Student: The target is a SAM-dependent methyltransferase: MAREYTARFPDWSTDLPLEKALLTAFAELVQTGGGRGGGTGPAADGGSGRGGGTGPVADAGSGRGGATAPVADVGSGPGGLTARLHALGLPVFGVDVSPRMVALAREAYPDLRFHVGSMTSLDLPPASLSGLTALYSTIHVPDEALPTVFAEFHRVLLPGAPALLAFQTSSSPEKTDHLHLSERFGHEIDLDYWFRPVNTIAALLEEAGLRVWARVEREPEGEETRGRGYVVARKDG

The starting nanobody, numbered sequentially along its chain, is: QLQLVESGGGLVQAGGSMRLSCAASRNIFNLPVGWHRQAPGKQRELVAKILLSEINYADSVKGRFTISRDNTKNTVYLQMNSLKVEDTAVYYCAAYDYGGIDDYWGQGTQVTVSS

How does it sit?

Tutor: Every structure and outcome here is a computed prediction, not a measurement. CDR3 makes the broadest contact: its Tyr96 rests on target Phe185, its Tyr98 on target Pro78 and Met101, and its Asp102 and Asp103 pair with target Arg228 and Arg184, respectively. CDR2 covers the target helix around Leu104, while CDR1 reaches target Pro10 and Trp12.

Student: True or false: L31Y+G100S strengthens binding.

Tutor: False; predicted binding gets weaker. Binder Tyr31 lies against target Trp12 as leucine did, but Ser100 touches target Gln168 and lacks glycine's backbone hydrogen bond to target Arg184. The pose also shifts, so neither mutation can be blamed alone. The starting design remains the parent.

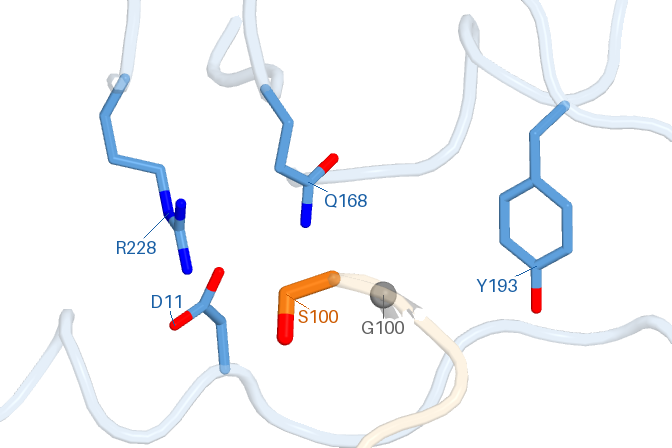
G100S near target Gln168, Tyr193 and Arg228, with the old side chain gray, the new one orange and target residues blue. The close-ups each come from a single predicted structure, whose polar contacts are dashed; a bond that most other predictions lack is treated as absent in the text.

Student: What is the expected affinity change for P32R+G99Y+G100S?

Tutor: An increase, making this mutant the parent. Binder Tyr99 keeps the backbone bond to target Gln168, packs against target Leu81 and Tyr136, and hydrogen-bonds to the target backbone at Ser76 and Gly80. Here Ser100 retains the bond to target Arg184. Unlike proline, Arg32 reaches target Phe185, though it sits near the like charge of target Arg100. The credit can't be divided.

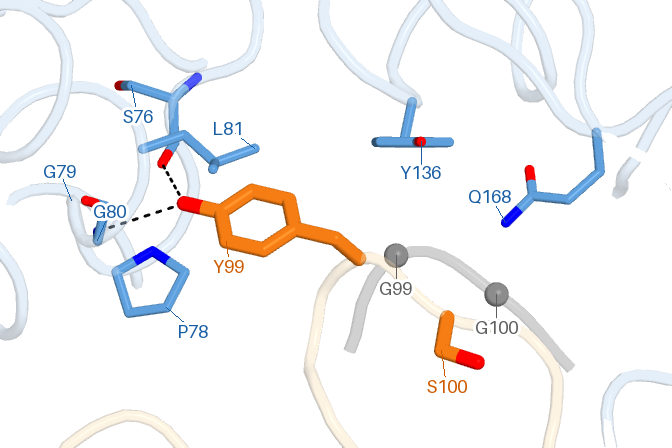
G99Y+G100S with target Ser76, Gly80, Leu81, Tyr136 and Gln168.

Student: Would L31Y+Y99G be a gain or a loss?

Tutor: A predicted gain, and both mutations carry forward. Binder position 31 has no stable contact before or after, and Gly99 keeps only the backbone bond to target Gln168. CDR2, however, gains packing against target Pro78, Met101 and Leu104. Perhaps removing the ring at 99 lets the nanobody settle better, though Tyr31 could contribute indirectly.

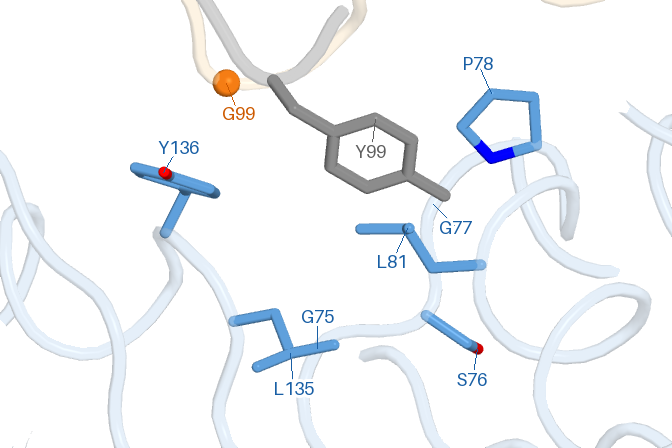
Y99G beside target Ser76, Leu81 and Tyr136.

Student: So if I introduce L51F+Y98T+I101W, does binding go down?

Tutor: Yes, predicted binding drops sharply, and the mutant can't be placed reliably. In the parent, Leu51 and Tyr98 share target Pro78 and Met101, while Ile101 fits against target Tyr193 and Phe195. Larger rings at 51 and 101 may crowd these surfaces, and threonine may be too short to replace tyrosine.

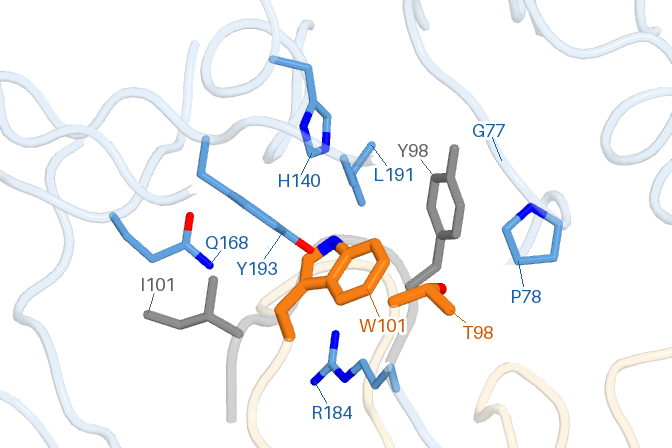
Y98T+I101W laid onto the parent's pose, near target Pro78, Arg184 and Tyr193.

Student: Is the binder improved by S100D+D102Q?

Tutor: It appears not; modelled binding worsens greatly. The pose shifts, and binder Asp100 takes over the contacts Asp102 had with target Glu224, Thr225 and Arg228. Gln102 bonds to the backbone of target Glu223 instead, and CDR1 loses contacts. Moving the acid along the loop may pull the nanobody out of position.

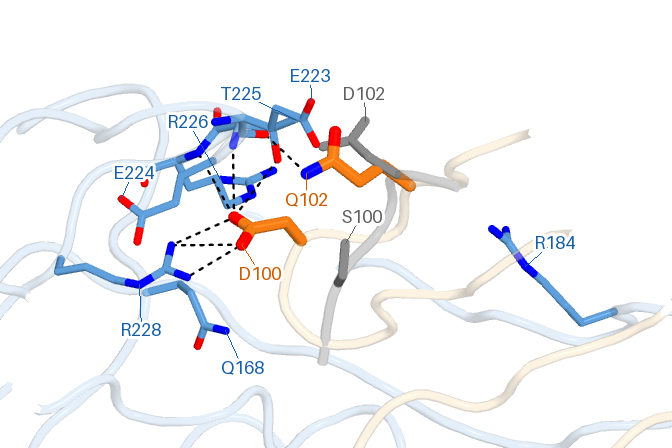
S100D+D102Q, with the parent laid onto the new pose, near target Glu223, Thr225 and Arg228.

Student: Sort L51Y+Y96N+D103L into a bin: stronger binder, weaker binder or no change.

Tutor: Weaker binder, by a large predicted margin. Tyr51 still meets target Pro78 and Met101 but loses target Leu104. Asn96 gives up tyrosine's packing against target Arg184 and Phe185. Leu103 touches both, but cannot form aspartate's salt bridge to that arginine. The new nonpolar contact apparently doesn't repay the losses.

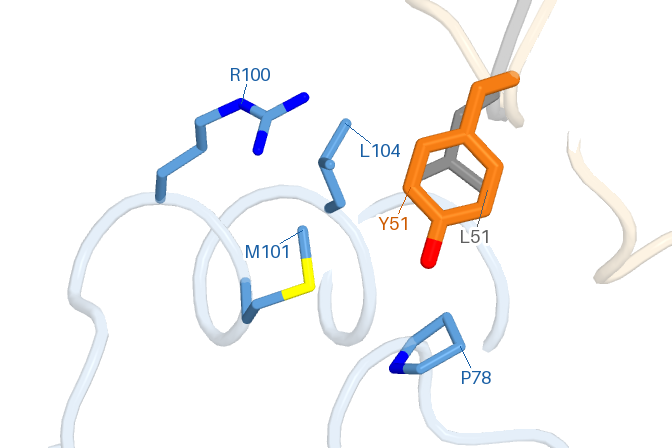
L51Y beside target Pro78, Met101 and Leu104.

Student: True or false: G34L+S100L strengthens binding.

Tutor: False; computed binding gets much weaker. Leu34 presses on target Phe185, which glycine only grazed, and Leu100 adds contact with target Tyr136. Meanwhile binder Arg32 and Leu46 lose their hold on that phenylalanine, suggesting that the added bulk displaces existing packing.

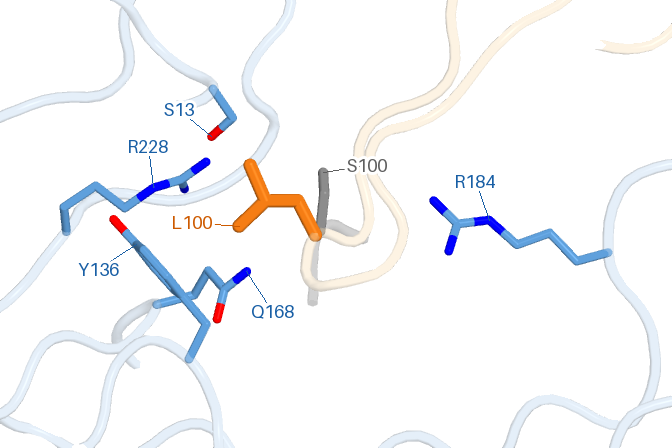
S100L near target Tyr136, Gln168 and Arg184.

Student: What affinity change is expected for G34E+A95I+D102N?

Tutor: A large decrease, with no dependable structure to inspect. The parent's Gly34 and Ala95 just brush target Phe185, so there may be little room for a charged or branched replacement. Asn102 also removes the charge that paired with target Arg228. Any of these could matter.

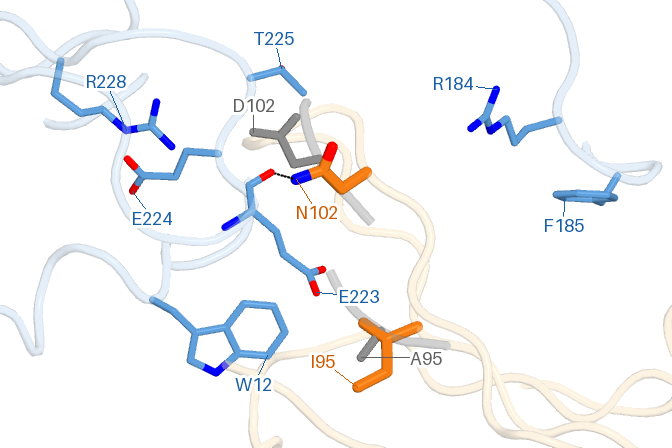
A95I+D102N with target Phe185, Thr225 and Arg228.

Student: Would E54D+Y96E+Y98E be a gain or a loss?

Tutor: A predicted loss. Asp54 preserves the salt bridge to target Arg100, and Glu96 adds one to target Arg184. Glu98 trades packing on target Gly77 and Met101 for hydrogen bonds to the target backbone, while binder Asp102 loses its links to target Arg184 and Arg228. Stripping water from the new acids may cost more than their bonds return.

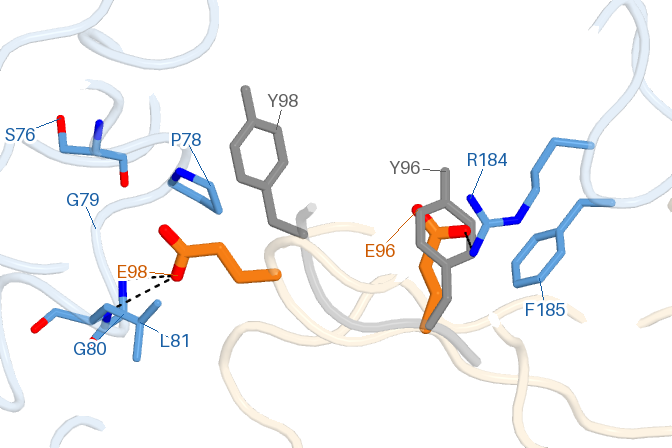
Y96E+Y98E near target Pro78, Gly80, Leu81, Arg184 and Phe185.

Student: If I introduce R32V+I55T+S100D, does binding go down?

Tutor: No, it is predicted to rise, and this becomes the parent. Val32 keeps contact with target Phe185 without putting a positive charge near target Arg100. Position 55 makes no lasting contact either way. Asp100 keeps its backbone bond to target Arg184 and takes the salt bridge with target Arg228 from binder Asp102. Unlike Gln102 in the earlier S100D mutant, Asp102 still holds target Thr225, which may help explain the difference, although no mutation is isolated.

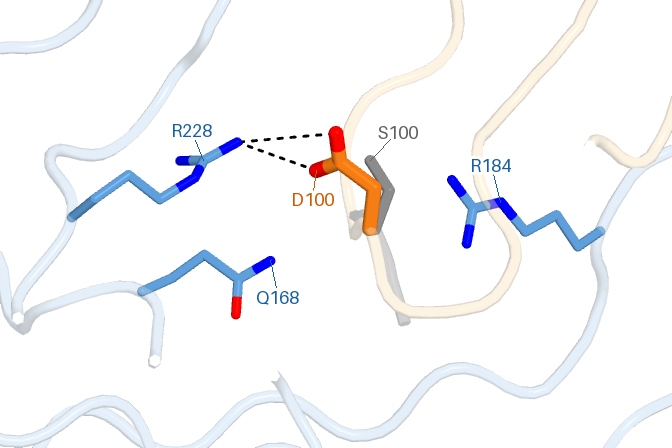
S100D with target Gln168, Arg184 and Arg228.

Student: Does I28T+Y96R+G99Y improve this binder?

Tutor: Apparently not; predicted binding worsens. Position 28 has no consistent contact as either residue. Arg96 still touches target Phe185, but brings a positive charge beside target Arg184, where tyrosine packed. Tyr99 again reaches target Leu81 and Tyr136, while Asp100 loses its backbone bond to target Arg184. Repulsion is a plausible cause, since Tyr99 has also appeared in an improved mutant.

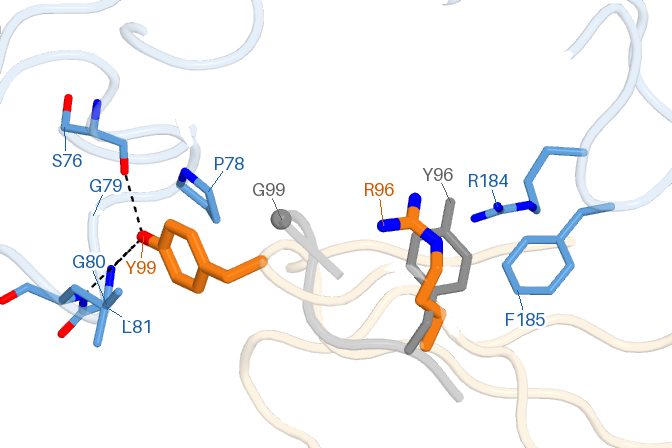
Y96R+G99Y near target Pro78, Leu81, Arg184 and Phe185.

Student: Which bin for A94I+Y96D+D102W: stronger, weaker or no change?

Tutor: Far weaker in the prediction, and no trustworthy binding arrangement emerges. The parent's Ala94 and Tyr96 both lie against target Phe185, and its Asp102 hydrogen-bonds to target Thr225. These mutations probably disturb the aromatic packing while forcing a large ring into a polar site.

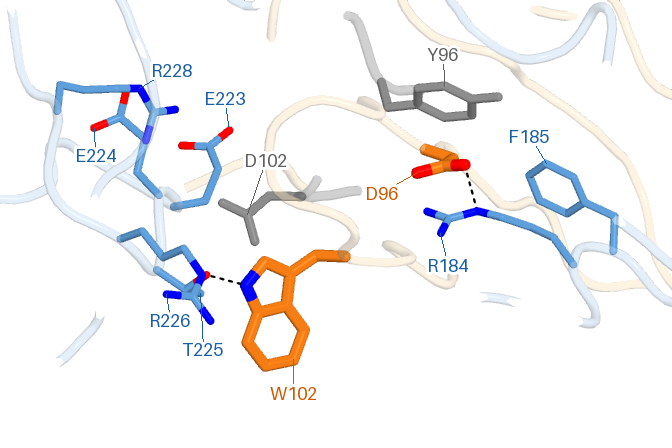
Y96D+D102W with target Arg184, Phe185 and Thr225.

Student: True or false: N27G+G99L+D100T strengthens binding.

Tutor: False; expected binding falls steeply. Gly27 loses asparagine's hydrogen bonds to the target backbone at Ala7 and Phe9. Leu99 only skims its neighbours and loses the backbone bond to target Gln168. Thr100 touches target Tyr136 but gives up the salt bridge to target Arg228. Binder Asp102 recovers that bridge, evidently without making up the difference.

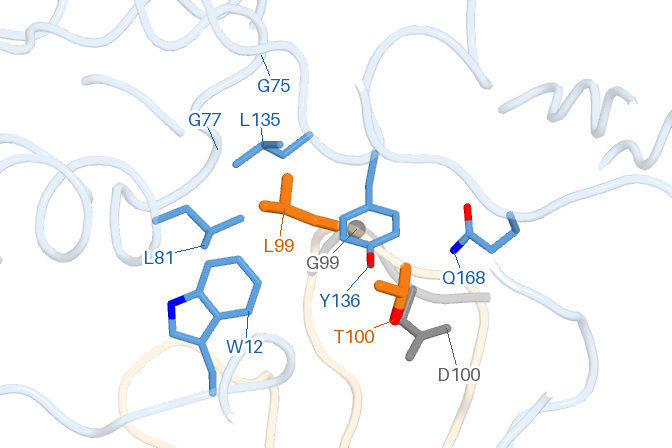
G99L+D100T near target Leu81, Tyr136 and Gln168.

Student: What is the expected affinity change for N27M+K49T+Y98L?

Tutor: A decrease. Met27 exchanges asparagine's hydrogen bonds for packing on target Pro10 and Asp11. Thr49 touches target Phe185 but loses lysine's hydrogen bond to target His187. Leu98 keeps target Pro78 and Met101 but misses target Gly77. The new packing seems a poor substitute for those polar bonds.

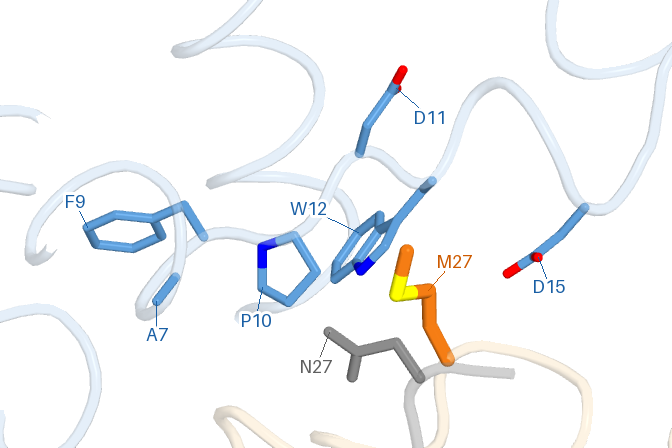
N27M beside target Ala7, Phe9, Pro10 and Asp11.

Student: Which design ranks highest overall?

Tutor: The one carrying L31Y+P32V+I55T+G100D relative to the start. It has a confidently modelled interface and far better predicted binding than the starting design: QLQLVESGGGLVQAGGSMRLSCAASRNIFNYVVGWHRQAPGKQRELVAKILLSETNYADSVKGRFTISRDNTKNTVYLQMNSLKVEDTAVYYCAAYDYGDIDDYWGQGTQVTVSS

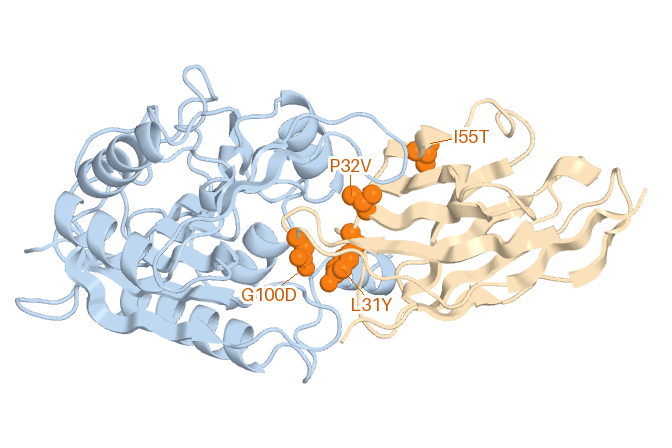
The whole final complex, with the target pale blue, the binder pale orange and side chains that differ from the start as orange spheres.

Student: What does this target want from a binder?

Tutor: The mutations come in groups, so preferences at single positions are inferences. The predictions favor an acidic CDR3, with Asp100 facing target Arg228, Asp102 bonding to target Thr225 and Asp103 pairing with target Arg184.

They also favor closely fitted nonpolar packing: Val32 and Tyr96 on target Phe185, Leu51 and Tyr98 on target Pro78 and Met101, and Ile101 on target Tyr193 and Phe195. Binder Asn27 and Lys49 supply hydrogen bonds, and glycine suffices at 99, where the backbone binds target Gln168.

They disfavor extra bulk at binder positions 34, 51, 94, 95 and 101, replacing Tyr96, Tyr98 or Asp102, and positive charge beside target Arg184. Added contacts are a poor guide when they displace ones that already fit.